The target was a Campylobacter protein containing a type IV Mrr restriction endonuclease domain: MELFIKACGLENFGLNLQTAKVYKEYKNIDIYITDGTKHIILENKINAGDQEAQIKRYIENIQEENNGEADICVLFLSKQGREPSDYSLSELKIEGYKILDISSNEIAKFRAISYKK

The starting design was a 93-residue minibinder: GPALTLDEQFDALRSGLNTAANRYNKARTAREMSSIIVLLKILVLILDFVYRTLKDNGFDPDDVREAKRMLKRAKKLHKKAKKKKARIIKAHQ

A model of the two together, with the target as the first chain:
């Protein structure tokens, strides 16, 4: 897991494998991994378009469950490596490997992943 | 930033499997085995997801076969890790 996170450019994310749990389809998230402090969202978008505010809702729900103290990483898989659209991000923005709120505060880490070689 | 490519994703997953296999061979405690089992469960779920996506969406058959190969390796090692943990626990009874 640490090597995969490093390959995504997210070195030192620090998921604790001793306490980590992995969930399939948790609140519509394709794969969700958490140790209680670190939270990984993996979303696969192959043939479907983006859903309204989907990425925003995922981040907000995890933060609400964790009193605003969650360290979140979003991994977004698509055919060509596209980013989520504004429809999915709502007011959020992606810059580099970060998701920013309207005040430009980092609220999650981000990496796009492509099924193209 | 730029997206991770499929080849880079495969390299990372393959390296994760190699790490899990090495740790499996060296582990002596149930606690060590528990971490390895969690790592392998994560790898199995990601590889199953990637394999099914590639297979069901008409991607290069060579990539489908490689994803399937890694998935089978992960499942086998996961099963072996559970058995090794059970043997370690029984040995301490």
């Amino acid at each position: 897991m640490e090597l995969f996170i490093k390959a995504c450019g997210l070195e030192n994310f620090g998921l604790n494998l001793q306490t980590a749990k992995v969930y399939k389809e948790y609140k519509n998230i394709d794969i969700y991994i958490t140790d209680g402090t670190k939270h990984i969202i993996l979303e696969n978008k192959i043939n479907a378009g983006d859903q309204e505010a989907q990425i925003k809702r995922y981040i907000e729900n995890i933060q609400e469950e964790n009193n605003g103290e969650a360290d979140i990483c979003v991994l977004f898989l698509s055919k060509q490596g596209r980013e989520p659209s504004d429809y999915s991000l709502s007011e959020l923005k992606i810059e580099g490997y970060k998701i920013l709120d309207i005040s430009s505060n980092e609220i999650a880490k981000f990496r796009a992943i492509s099924y193209k070689k | 930033g730029p997206a991770l490519t499929l080849d880079e994703q495969f390299d990372a997953l393959r390296s994760g499997l190699n790490t899990a296999a090495n740790r499996y061979n060296k582990a002596r405690t149930a606690r060590e085995m528990s971490s390895i089992i969690v790592l392998l469960k994560i790898l199995v779920l990601i590889l199953d997801f990637v394999y099914r996506t590639l297979k069901d969406n008409g991607f290069d058959p060579d990539d489908v076969r490689e994803a399937k190969r890694m998935l089978k390796r992960a499942k086998k090692l996961h099963k072996k890790a559970k058995k090794k943990k059970a043997r370690i626990i029984k040995a301490h009874q």

The binder's N-terminal loop and first helix made backbone hydrogen bonds with target A112, S114 and K116. Its second helix ran from target L17 and Q18, across the nonpolar strand residues V22, I31, I33 and L42, to target N44 and Y115. All structures and effects described here were computed, not measured. Below, residues belong to the binder unless assigned to the target.

## Variant 1

Predicted affinity decreased following L4D/S15W/T19W/R31T, with the starting design as reference. In the loop, D4 kept the backbone hydrogen bonds but lost leucine's packing against target A7, C8, R111 and I113, while T31 drew away from target Q18. These losses apparently outweighed the tryptophans' new contacts with target L3.

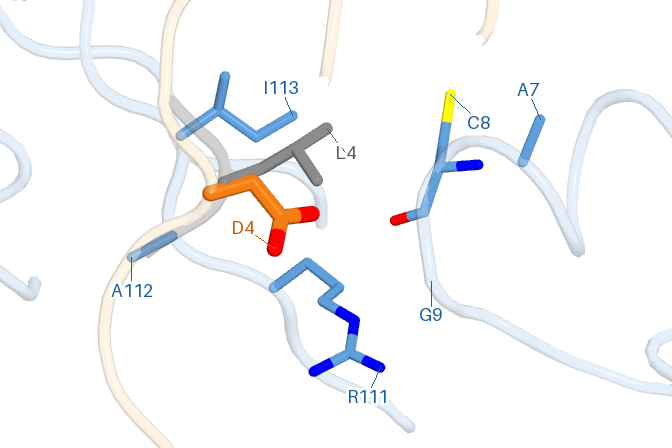
L4D near target A7, R111 and I113, with the old side chain gray, the new one orange and target residues blue. Throughout, dashed lines are the polar contacts of just the one model drawn; the text counts only contacts that most of the models share.

## Variant 2

The binder was altered by A3W/Q9Y/R31H, and its modelled grip loosened greatly. W3 reached target R82 and H31 hydrogen-bonded to target Q18, but Y9 lost target F4, and G1 lost its backbone bond to target G96. The added bulk may have displaced the N-terminal loop.

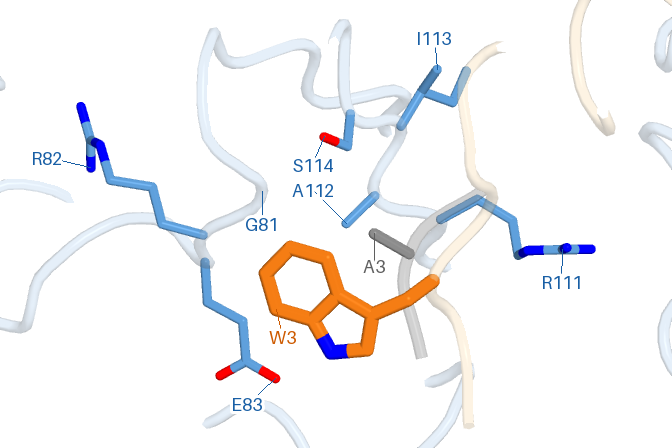
A3W beside target G81, R82 and A112.

## Variant 3

The L13Y/R31Y/K41D mutant was expected to bind more avidly than the starting design. In the second helix, Y31 kept the packing against target Q18 and added a hydrogen bond involving the backbone. Y13 still lay against target F4, and D41 remained peripheral. Elsewhere, Q9 gained a hydrogen bond to target S114, and L45 reached target I31. No replacement could be credited alone, and all three passed into the working design.

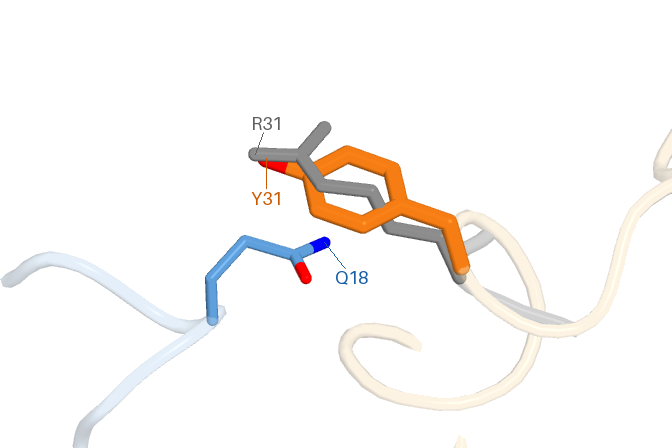
R31Y beside target Q18.

## Variant 4

Following A3L/S35H/D41Y/F49T, computed affinity fell far below that of the working design. F49 had spanned target D30, I31, L42 and N44, whereas threonine reached only the last. A small polar residue probably covered this largely nonpolar patch poorly, despite new packing between Y41 and target V22.

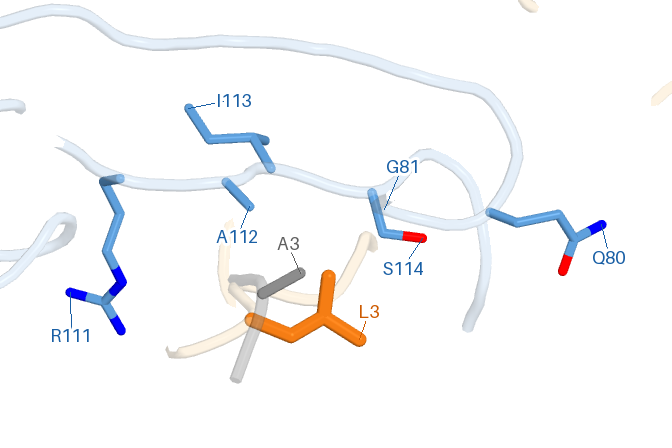
A3L beside target G81, A112 and S114.

## Variant 5

L4M/Q9E/S34N left the predicted grip about as it was. M4 retained the backbone pairing and contacts with target R111 and I113, while E9 lost the hydrogen bond to target S114. A new salt bridge from R23 to target E11 may have compensated.

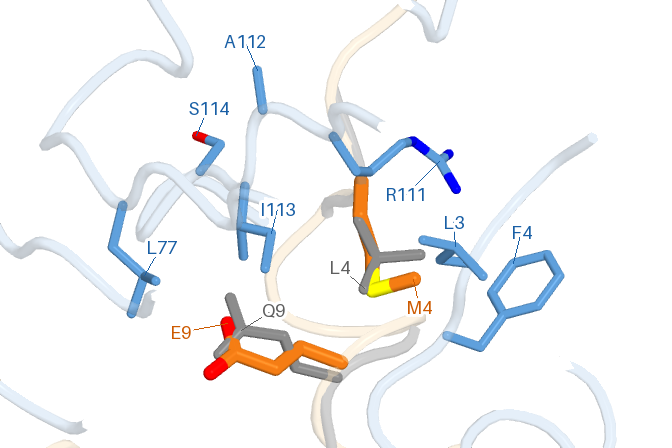
L4M/Q9E near target R111, I113 and S114.

## Variant 6

The I42W/L45Y/F59M mutant was predicted to bind far less avidly than the working design. Both new aromatic residues lost target V22, and Y45 also lost target I31, while M59 kept its predecessor's partners. The large rings may have shifted the second helix, since S35 stopped packing against target L17 and Q18.

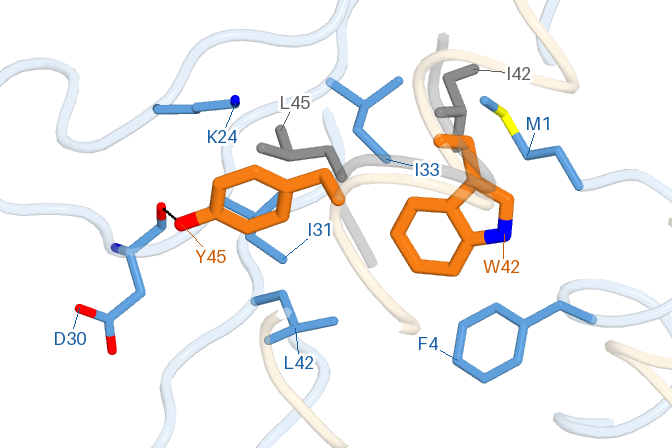
I42W/L45Y among target F4, K24, I31 and I33.

## Variant 7

Modelled affinity dropped sharply following S15A/D41S/L54Y. A15 met target L3, and S41 had no lasting contact. Y54, like leucine, rested against target Y115, but L6 lost both that residue and its backbone bond to target S114. The larger side chain plausibly crowded the spot where the two helices met the target.

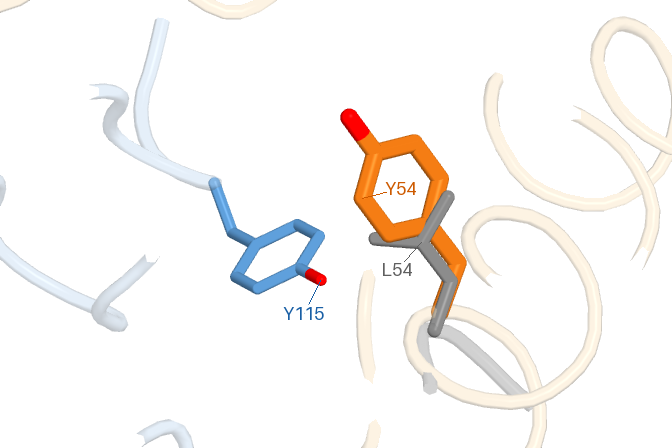
L54Y beside target Y115.

## Variant 8

The binder received L6Y/L39P/L45F, and its computed grip loosened. Y6 preserved the backbone bonds, but F45 lost target K24 and I31, and P39 exchanged target M1 for L17. Proline lacks the amide hydrogen that helices rely on and may have distorted the second helix.

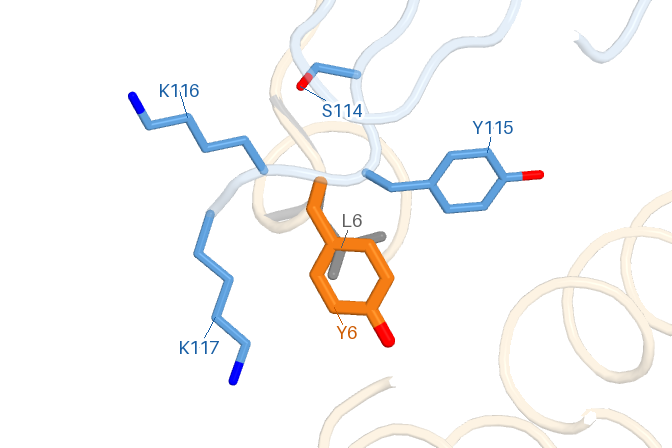
L6Y beside target S114, Y115, K116 and K117.

## Variant 9

The A3I/I46V/L54F mutant was expected to bind much less avidly. Shortening I46 removed its packing against target L42, and although F54 touched target Y115, V50 no longer did. As with tyrosine, a ring at 54 may have displaced neighbouring contacts, though its effect was not isolated.

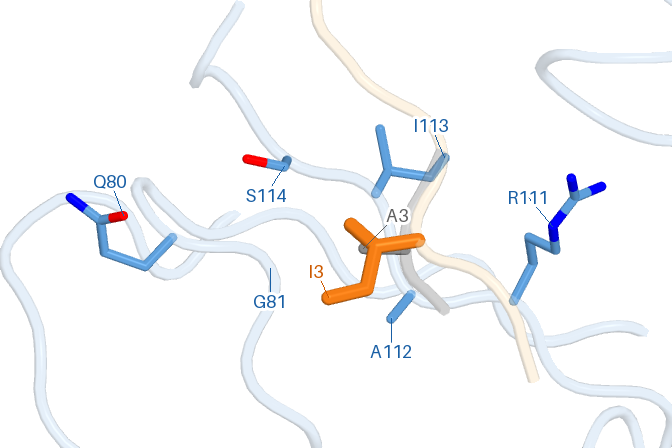
A3I near target G81, A112 and S114.

## Variant 10

Predicted affinity decreased greatly following A12H/N57S/F59Q. At the end of the second helix, serine seemed too short to keep asparagine's packing with target I46 and hydrogen bond to target N47. Q59 only grazed target K79 and Y115, and H12 traded target F4 for K6.

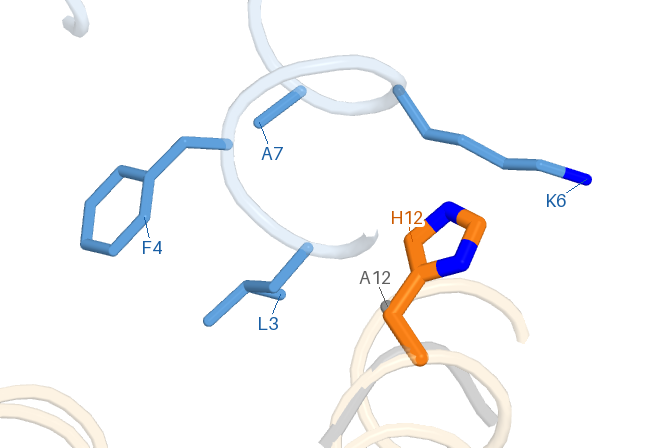
A12H near target F4 and K6.

## Variant 11

With L6Y/Q9G/F49I, the modelled grip stayed about the same. Y6 held the backbone bonds and added packing against target K116, while G9 made no stable contact. I49 retained target I31 and N44, suggesting that a nonpolar side chain could cover this patch better than threonine had.

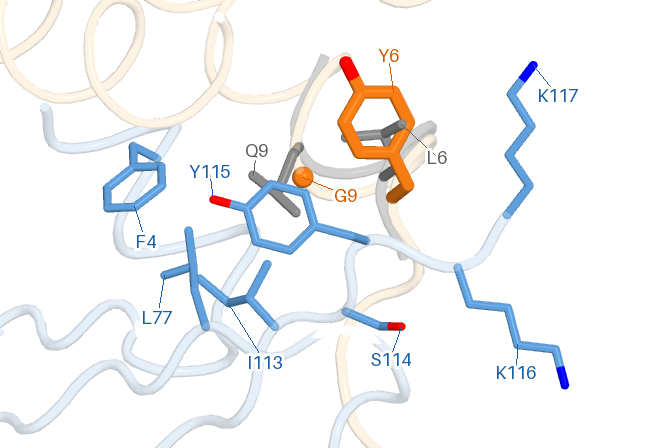
L6Y/Q9G near target I113, S114 and K116.

## Variant 12

The D7Y/T19K/F59W/D60Q mutant was predicted to bind far less avidly. Y7 and Q60 hydrogen-bonded to target K117, and W59 to the backbone of target Y115. However, I46 lost target L42 and V50 lost target Y115. The new polar bonds were apparently a poor exchange for nonpolar packing.

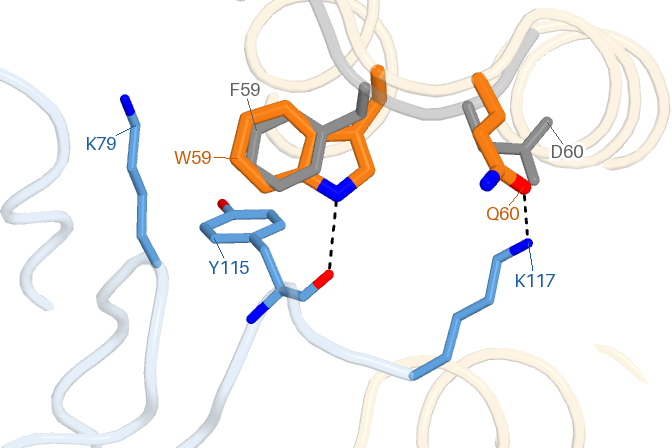
F59W/D60Q beside target K79, Y115 and K117.

## Variant 13

Computed affinity declined following P2I/A3H/T19N. I2 kept the bond to target R111, and N19 remained peripheral. H3 gained a hydrogen bond to target S114 but lost target I113, while L4 lost target R111. These mixed changes did not clearly explain the decline.

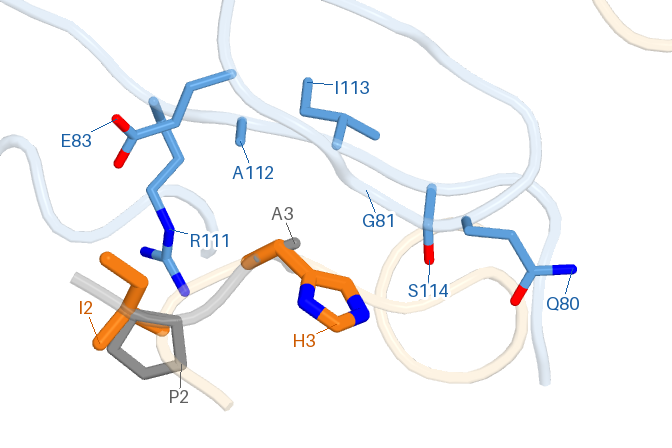
P2I/A3H near target G81, R111 and S114.

## Variant 14

The binder was altered by L4A/V38A/L39Q, and its predicted grip was essentially maintained. A4 packed only against target I113 but kept its backbone bonds, which suggested that these mattered more than side-chain size. A38 receded from target L17 and A20, while Q39 picked up target L17.

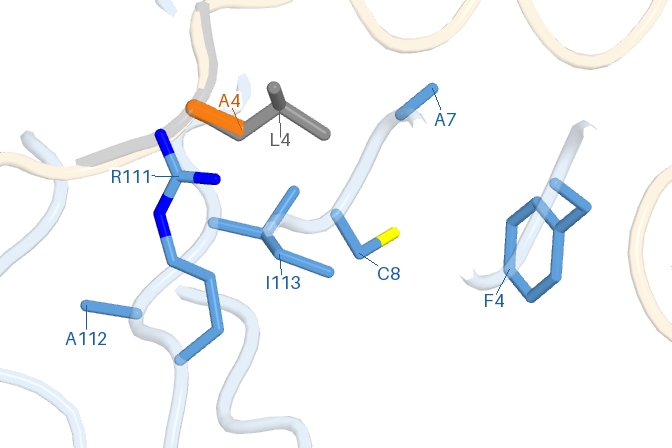
L4A near target A7, A112 and I113.

## Variant 15

The S15Q/Y31L/I46A mutant was expected to bind much less avidly. A46 lost target L42, as valine had, and both L31 and S35 lacked the earlier hydrogen bonds to target Q18. Either region could have accounted for the fall, whereas Q15 stayed at the margin.

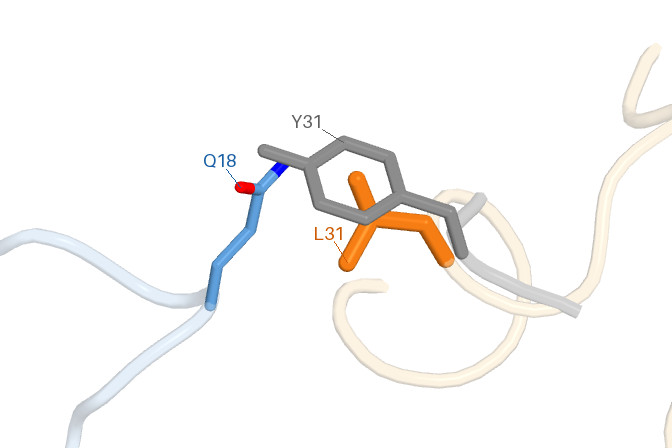
Y31L beside target Q18.

## Variant 16

Predicted affinity increased following A3P/L4I/S35A/L45V, and all four replacements entered the working design. I4 preserved the backbone pairing, A35 kept target L17 while releasing Q18, and V45 still met target V22, K24 and I31. No new contact explained the gain. Proline may have stiffened the loop, and alanine may have stabilised the helix.

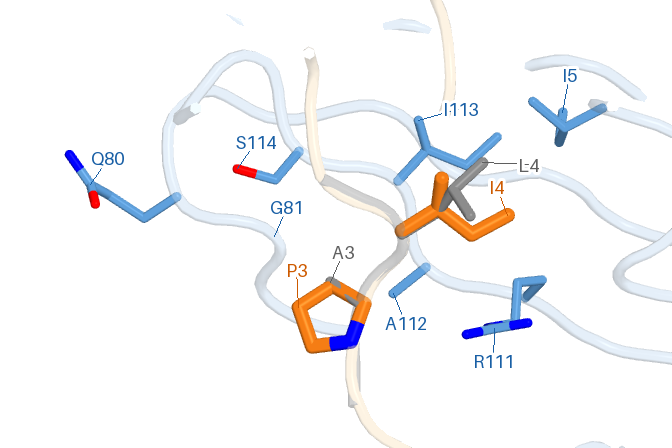
A3P/L4I near target G81, R111, A112 and I113.

## The resulting design

The best design combined L13Y/R31Y/K41D with A3P/L4I/S35A/L45V and was predicted to bind more tightly than the start, through a confidently modelled interface: GPPITLDEQFDAYRSGLNTAANRYNKARTAYEMSAIIVLLDILVVILDFVYRTLKDNGFDPDDVREAKRMLKRAKKLHKKAKKKKARIIKAHQ

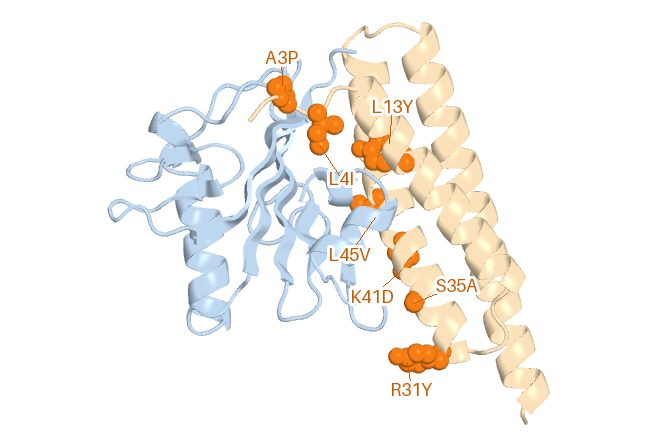
The final complex, with the target pale blue, the binder pale orange and side chains that differ from the start as orange spheres.

Because replacements came in groups, preferences at single positions remained inferences. The predictions favored backbone pairing from binder positions 4 and 6 to target A112, S114 and K116, with proline or alanine at 3 and a nonpolar residue at 4. Along the second helix they favored tyrosine at 31 against target Q18, aliphatic residues at 42 and 45, isoleucine at 46 against target L42, and a hydrophobic residue at 49. Further along, they favored keeping L54 and F59 against target Y115, and N57 bonded to target N47.

The choices to avoid were bulk at 3, aspartate at 4, proline within the second helix, aromatic rings at 42, 45 or 54, shorter side chains at 46 or 57, and new hydrogen bonds gained at the expense of nonpolar packing.